Researcher: The target is a DUF4214 domain-containing protein from Myxococcia: MTRLLLLCALAAACTTTYDYDPTSVGDAEGGDRAPRSKSSSQFLRGVYADLLGRTPQTYDFTLQVNGVTQFTLPLDEQAQLVTVLDGIGDPLPMRNLLVNGLLHSTEVAIPDKASVADPAAYVRKQFTGLLGRDPNVYELQAFTDAWARDPAVNPRTVIRAIVASREYQSQ

The starting design is a 66-residue minibinder: ELKPLLEYLKEQGGSEAMEEVYELFEKELKKVSDEEERRRLIPRFIRIMIIMFNFFRRFGRRRRWW

Backbone model:
């Protein structure tokens, strides 16, 4: 029963994703709230380009049972993730979960903290790459002080903090 | 209703991040007292959980736990 229900749910999600063409989702996210916040589509294209160097793409989903392929379906990654972001009232928590997932991707080269010789230079590089500007003195000092003080602050958390900012999330 | 799916997806090698997705949806469902609205939201959240399960599998380490 559980395997049959999962197969039905996965197939329905895959089928619905195709029927749920992203051209029809703008009203849920992109309506009259869009002038200050990025739409789901804009956010996804931007964050993929900034972090992975590519846009979301079609990928093959393969269902295997006991190592035996049952079916393979092409899935539109952008359409699926727009469905995710538009499916909850405040998309910000979900956007943060997506960013964290991307930052653990093998497609993203994230240096170990110990290998970064100049944290200030690293922070400036991330600001220019993600926001198109240098950090101001306060921002730079805040990040470099946290880097020195807090072992939980590392290259990944620096990028995550900038992407989570209102400035990055806005047009 | 979402908890059995979460446990199944974790059994299938789902990321530990799926618990955060689940907790977000449980928080949203607690805000809704109308049973008909809850019935509409649950299938949507199930669909999103399946999408996020596949997303984390593609971008995390294989069979990852954060």
């Amino acid at each position: 029963m559980t395997r049959l229900l999962l197969l039905c749910a996965l197939a329905a999600a895959c089928t619905t994703t195709y029927d749920y063409d992203p051209t029809s989702v703008g009203d849920a996210e992109g309506g009259d709230r869009a002038p200050r916040s990025k739409s789901s589509s804009q956010f996804l294209r931007g964050v993929y380009a900034d972090l992975l160097g590519r846009t979301p793409q079609t990928y093959d989903f393969t269902l295997q049972v006991n190592g035996v392929t049952q079916f393979t379906l092409p899935l539109d990654e952008q359409a699926q993730l727009v469905t995710v972001l538009d499916g909850i009232g405040d998309p910000l928590p979900m956007r943060n979960l997506l960013v964290n997932g991307l930052l653990h991707s093998t497609e993203v080269a994230i240096p170990d903290k110990a290998s970064v010789a100049d944290p200030a230079a690293y922070v400036r590089k991330q600001f220019t790459g993600l926001l198109g500007r240098d950090p101001n003195v306060y921002e730079l000092q805040a990040f470099t002080d946290a880097w020195a003080r807090d072992p939980a602050v590392n290259p990944r958390t620096v990028i995550r903090a900038i992407v989570a900012s209102r400035e990055y999330q806005s047009q | 209703e979402l908890k059995p799916l979460l446990e199944y997806l974790k059994e299938q090698g789902g990321s530990e991040a799926m618990e955060e997705v689940y907790e977000l949806f449980e928080k949203e469902l607690k805000k809704v007292s109308d049973e008909e609205e809850r019935r509409r939201l649950i299938p949507r959240f199930i669909r999103i959980m399946i999408i996020m399960f596949n997303f984390f599998r593609r971008f995390g380490r294989r069979r990852r736990w954060w």

Where do they meet?

Modeller: Binder helix 3 lies across a largely hydrophobic surface that includes target L81, V84, L98 and L102, with E77 at one edge. Binder helix 2 covers target I88, P93, M94 and L97, and helix 1 reaches target L6. All structures and outcomes here are computed, not measured.

Researcher: What does L5F do in binder helix 1?

Modeller: The mutant is level with the parent by the score. Neither leucine nor the larger phenylalanine keeps in contact with the target, and the edit is dropped.

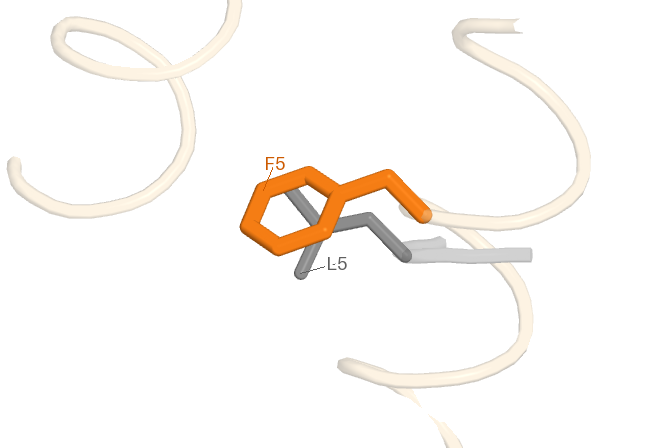
Binder edit L5F, with the old side chain gray and the new one orange; target residues, blue in close-ups, are too distant to appear here. Dashes in these pictures mark polar contacts in a single prediction; the text counts only contacts that most of the models share.

Researcher: And E23Q+R61G?

Modeller: By the score, little changes. Position 23 in helix 2 and loop position 61 lack steady target contacts, charged or not. Binder W65 and W66 pick up target H104 and L97 respectively, to no evident benefit, so the parent stays.

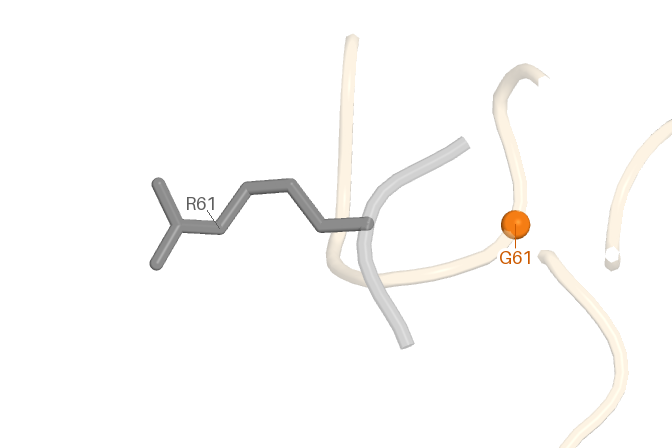
R61G, with the old binder overlaid on the new pose and no target residue near enough to draw.

Researcher: What about I50V in helix 3?

Modeller: It roughly ties with the parent and is not kept. The shorter valine loses isoleucine's contact with target L10 and A13. Meanwhile the pose shifts and binder R58 gains a hydrogen bond to target Y59, which may compensate.

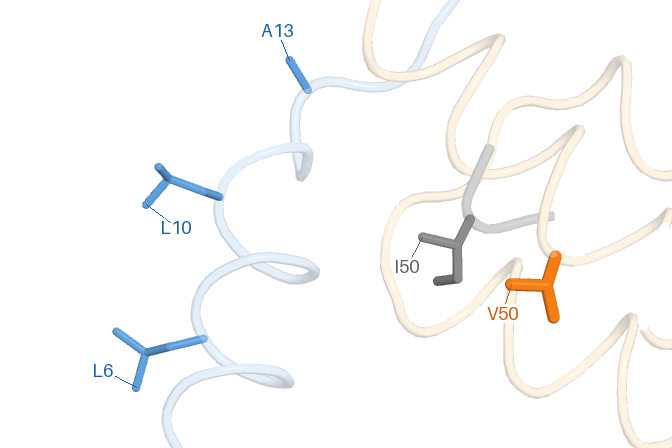
I50V beside target L6, L10 and A13.

Researcher: How does R44H fare in the same helix?

Modeller: This mutant is inferior by the score. Arginine rests against target G87, whereas histidine hydrogen-bonds to target Q80 and touches T83. The binder moves, and its I48 also leaves G87. Losing that close fit against glycine may outweigh the new bonding.

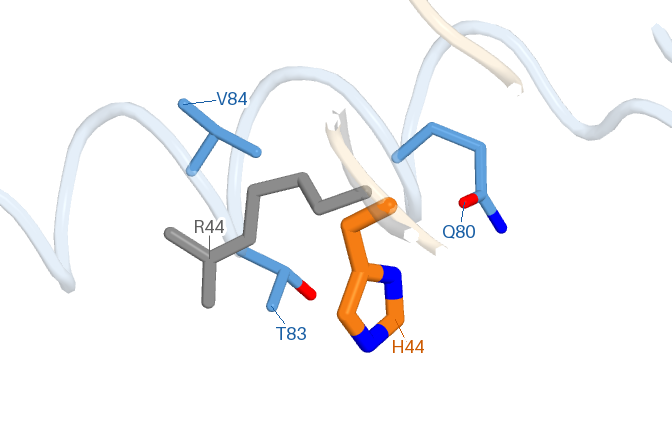
R44H with target Q80, T83 and V84, the old binder overlaid on the new pose.

Researcher: What comes of F59H+G60L?

Modeller: The pair is superior by the score and makes the new parent. At the end of helix 3, F59 lies against target E77, L102 and S105. Histidine keeps L102 and hydrogen-bonds to E77, while its backbone bonds to that of target T106 in a shifted pose. In the adjoining loop, glycine only grazes target H104, but leucine covers both G101 and H104. A polar ring plausibly suits the acidic neighbour and leucine adds packing, though neither edit is tested alone.

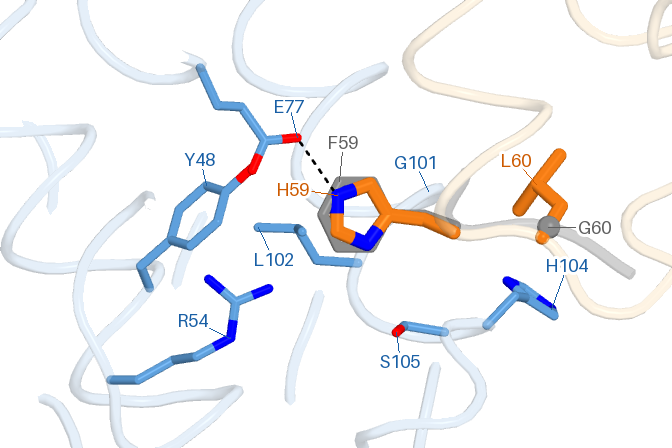
F59H+G60L among target residues including E77, G101, L102, H104 and S105.

Researcher: And F55H+L60N?

Modeller: That mutant is far inferior by the score. F55, in helix 3, nestles among target L81, L98, G101 and L102. Histidine keeps L102 but turns to hydrogen bonds with target Y48, E77 and E107 as the pose moves, and N60 gives up leucine's contacts. The polar bonds seem a poor substitute for hydrophobic packing, though the two edits' costs cannot be separated.

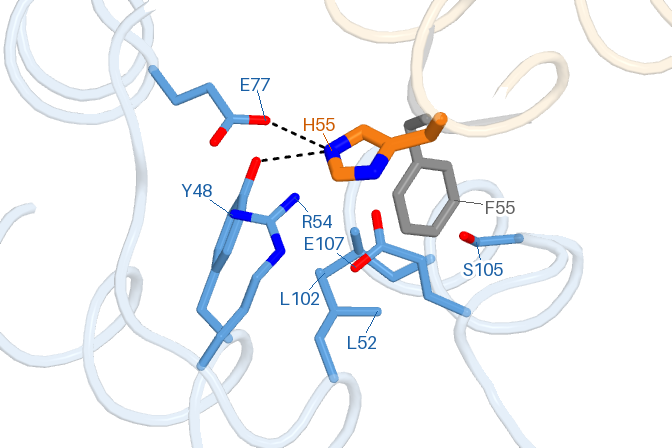
F55H near target Y48, E77, L102 and E107, with the old binder overlaid on the new pose.

Researcher: What happens with E20F+H59Q?

Modeller: By the score, it is inferior to the parent. Position 20 in helix 2 touches target L97 either way. Glutamine 59 hydrogen-bonds to target S105, abandoning histidine's bonds to E77 and T106, and binder L60 slips off target G101. That rearrangement is a plausible cause, but E20F may contribute.

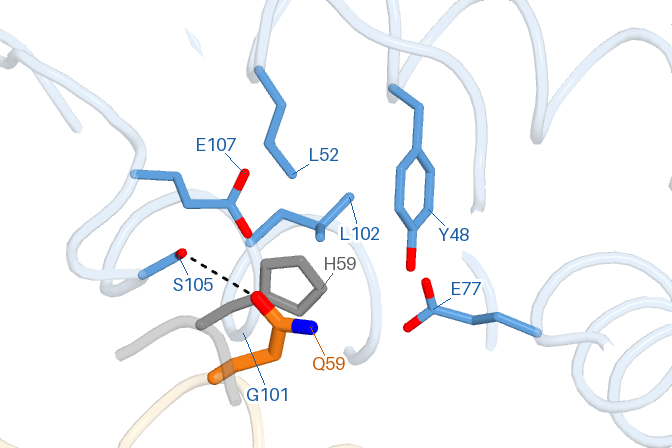
H59Q near target E77, G101, L102 and S105.

Researcher: How about Y8N+F25D+R58I?

Modeller: It is inferior by a wide margin on the score, and the mutant cannot be placed reliably on the target. In the parent, Y8 touches target R3 and L6, F25 meets target I88 and M94, and R58 forms a salt bridge with target E77. Putting a charge by a hydrophobic patch or removing the salt bridge could each hurt, but no single edit can be blamed.

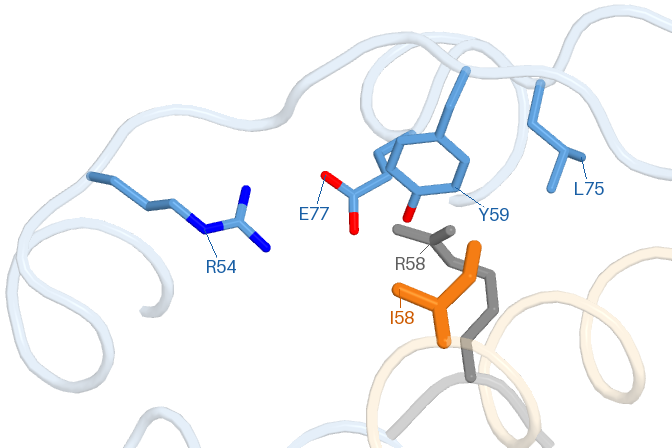
R58I with target R54, Y59, L75 and E77.

Researcher: And L5I+E20Y+N54L?

Modeller: The score is about the same, so the parent stands. Y20 keeps target L97, reaches A11 and hydrogen-bonds to the backbone of C8. L54 keeps target F61 but loses asparagine's hydrogen bond to Y59, and binder I5 has no lasting contact. Gains and losses may cancel in the shifted pose.

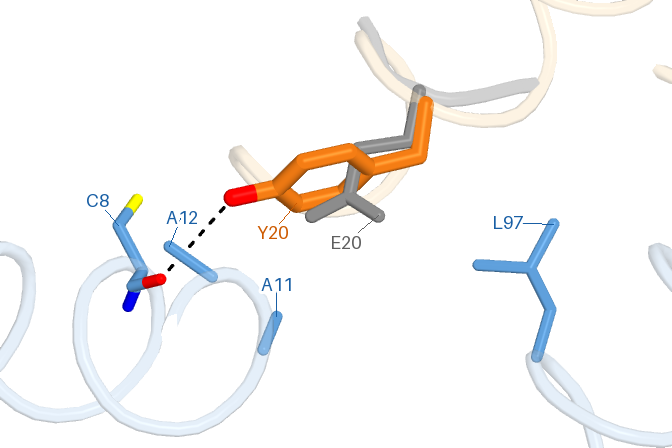
E20Y with target C8, A11, A12 and L97, the old binder overlaid on the new pose.

Researcher: What does F25L+F56L+R57L do?

Modeller: It comes out even by the score and is set aside. L25 retains target M94 but not I88, which binder F45 now touches. Binder F56 and R57 only brush the target, so there is probably little to lose when their replacements fall out of contact.

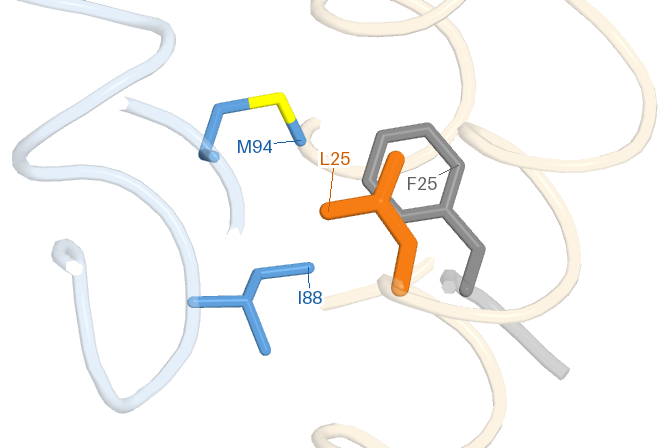
F25L beside target I88 and M94.

Researcher: What about P43R+R44K+I50L, all in helix 3?

Modeller: By the score, this mutant is far inferior. Lysine retains arginine's hydrogen bond to the backbone of target G87 but not its packing there. Positions 43 and 50 have no steady contact on either side of this comparison. The pose shifts and binder E28 leaves target I88, yet the contacts do not explain so large a drop.

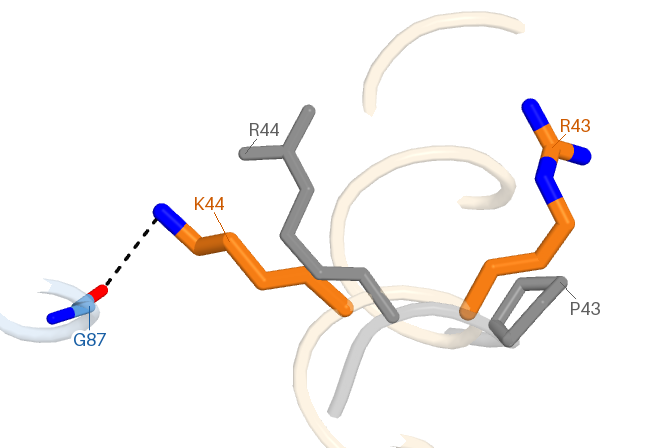
P43R+R44K with target G87, the old binder overlaid on the new pose.

Researcher: And F55R?

Modeller: On its own it is far inferior by the score, with no dependable pose. It puts a charged side chain where phenylalanine sits among target L81, L98 and L102. Burying charge among leucines is costly, so this pocket appears to need a nonpolar occupant, consistent with the mutant containing F55H.

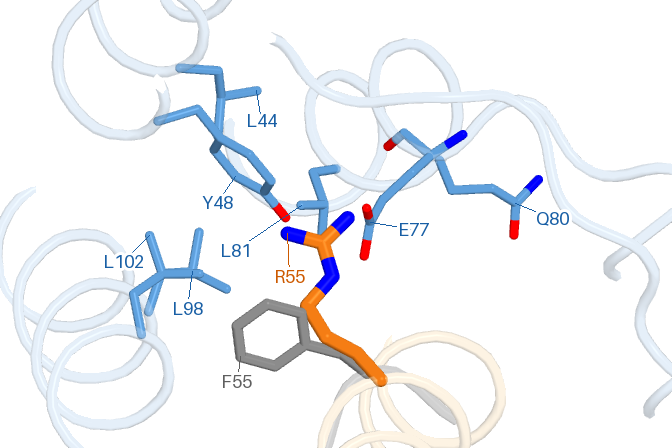
F55R overlaid on the earlier design's pose, near target Y48, E77, L81, L98 and L102.

Researcher: How does E28W in helix 2 compare?

Modeller: The score hardly distinguishes it from the parent, which stays. Glutamate touches target I88, while tryptophan touches G89 instead. This target loop seems to accept bulk without rewarding it.

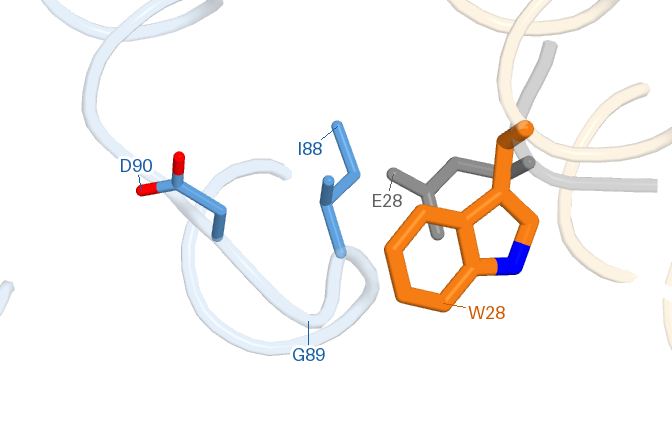
E28W beside target I88, G89 and D90.

Researcher: What is the result of Y8Q+R44Q+R47M?

Modeller: The combination is inferior by the score. Q44 preserves both the packing and the backbone hydrogen bond at target G87. However, Q8 trades tyrosine's contacts with target R3 and L6 for a glancing touch on L4, and M47 only skims target T83, where arginine rests more fully. Thinner packing may be responsible, though the edits are not separated.

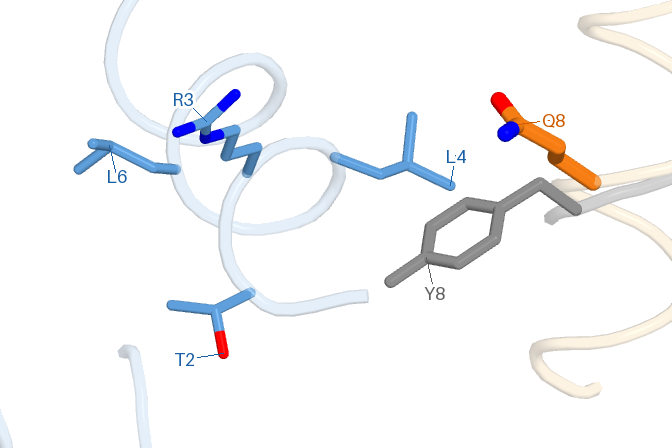
Y8Q with target T2, R3, L4 and L6.

Researcher: And L24I in helix 2?

Modeller: This mutant is superior by the score and becomes the parent. Isoleucine keeps leucine's contacts with target P93 and M94 and adds I88. Binder F25 withdraws from I88 and M94, while binder E28 gains hydrogen bonds to the backbone of target G89 and D90. The two side chains are the same size, so branching nearer the backbone probably fits this patch better.

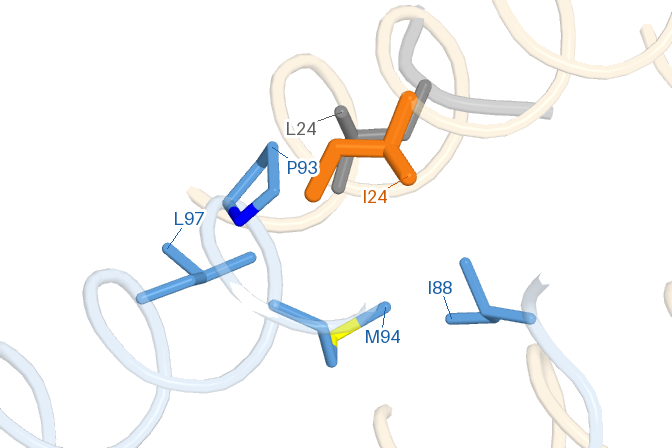
L24I with target I88, P93, M94 and L97.

Researcher: What does I24L+M52D give?

Modeller: A mutant that is far inferior by the score. Restoring leucine undoes the previous gain, and binder E28 loses its bonds to the target backbone. In helix 3, M52 lies against target V84, M94 and L98. Aspartate no longer reaches L98 and brings a charge onto that nonpolar surface, which probably deepens the loss.

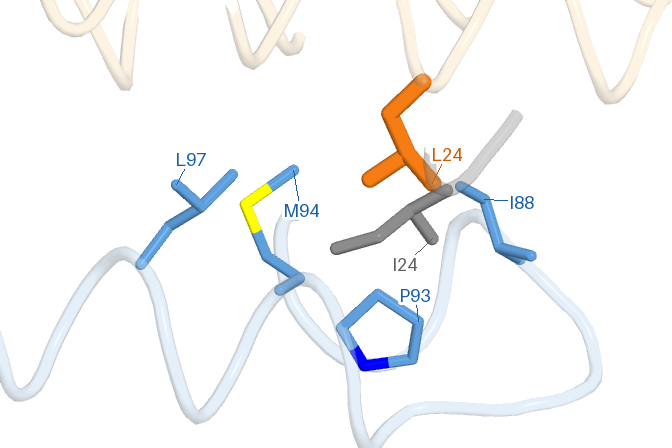
I24L with target I88, P93, M94 and L97.

Researcher: How about Y8F+E37K+I50L?

Modeller: By the score it is superior, and all three edits are carried forward. The ring at position 8 moves from target L6 to T2, and binder Q12 takes over L6. K37 reaches target D27, which glutamate would tend to repel. L50 touches target L10 and A13, as isoleucine does in this parent. No edit can take sole credit.

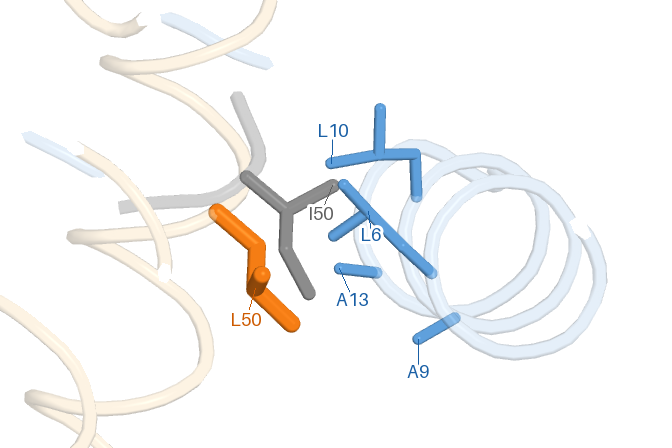
I50L beside target L6, A9, L10 and A13.

Researcher: And K37E+R62D?

Modeller: It is on a par with the parent by the score and is not adopted. Position 37 loses target D27, and loop position 62 has no steady contact either way. This suggests that K37 contributes little to the preceding gain.

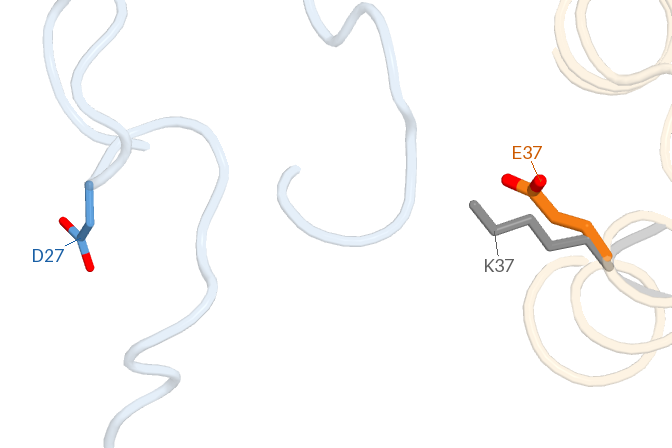
K37E with target D27.

Researcher: Which design is best overall?

Modeller: The one carrying Y8F+L24I+E37K+I50L+F59H+G60L. It is far superior to the start by the score, with a confidently predicted interface: ELKPLLEFLKEQGGSEAMEEVYEIFEKELKKVSDEEKRRRLIPRFIRIMLIMFNFFRRHLRRRRWW

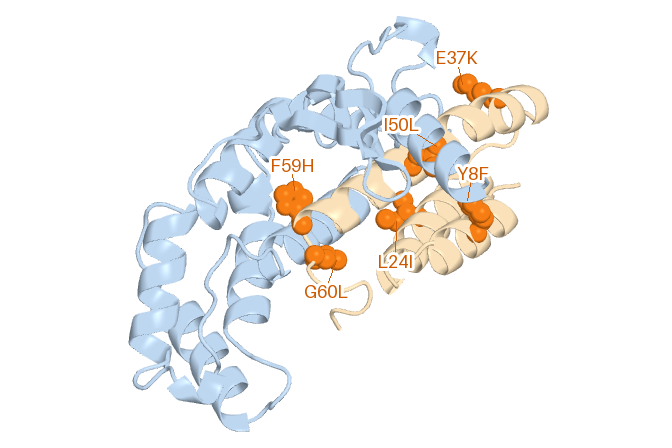
The final complex, with the target pale blue, the binder pale orange and side chains that differ from the start as orange spheres.

Researcher: What does this target want from a binder?

Modeller: The predictions favor a hydrophobic face on helix 3, with binder I48, I51, M52 and F55 covering target L81, V84, M94, L98 and L102. On helix 2, they prefer isoleucine to leucine at 24, against target I88, P93 and M94.

Around that core, they favor well-placed polar groups: binder R44 at the backbone of target G87, and R58 and H59 at target E77. Binder L60 adds packing against target G101 and H104, and an aromatic ring at binder position 8 seems useful. Support for positions 8, 52, 58, 59 and 60 comes from combined edits, and for 48 and 51 from contacts alone.

The predictions argue against charged or polar side chains at 55, aspartate at 52 and histidine at 44. Extra hydrogen bonds appear to help modelled binding only when the hydrophobic packing survives.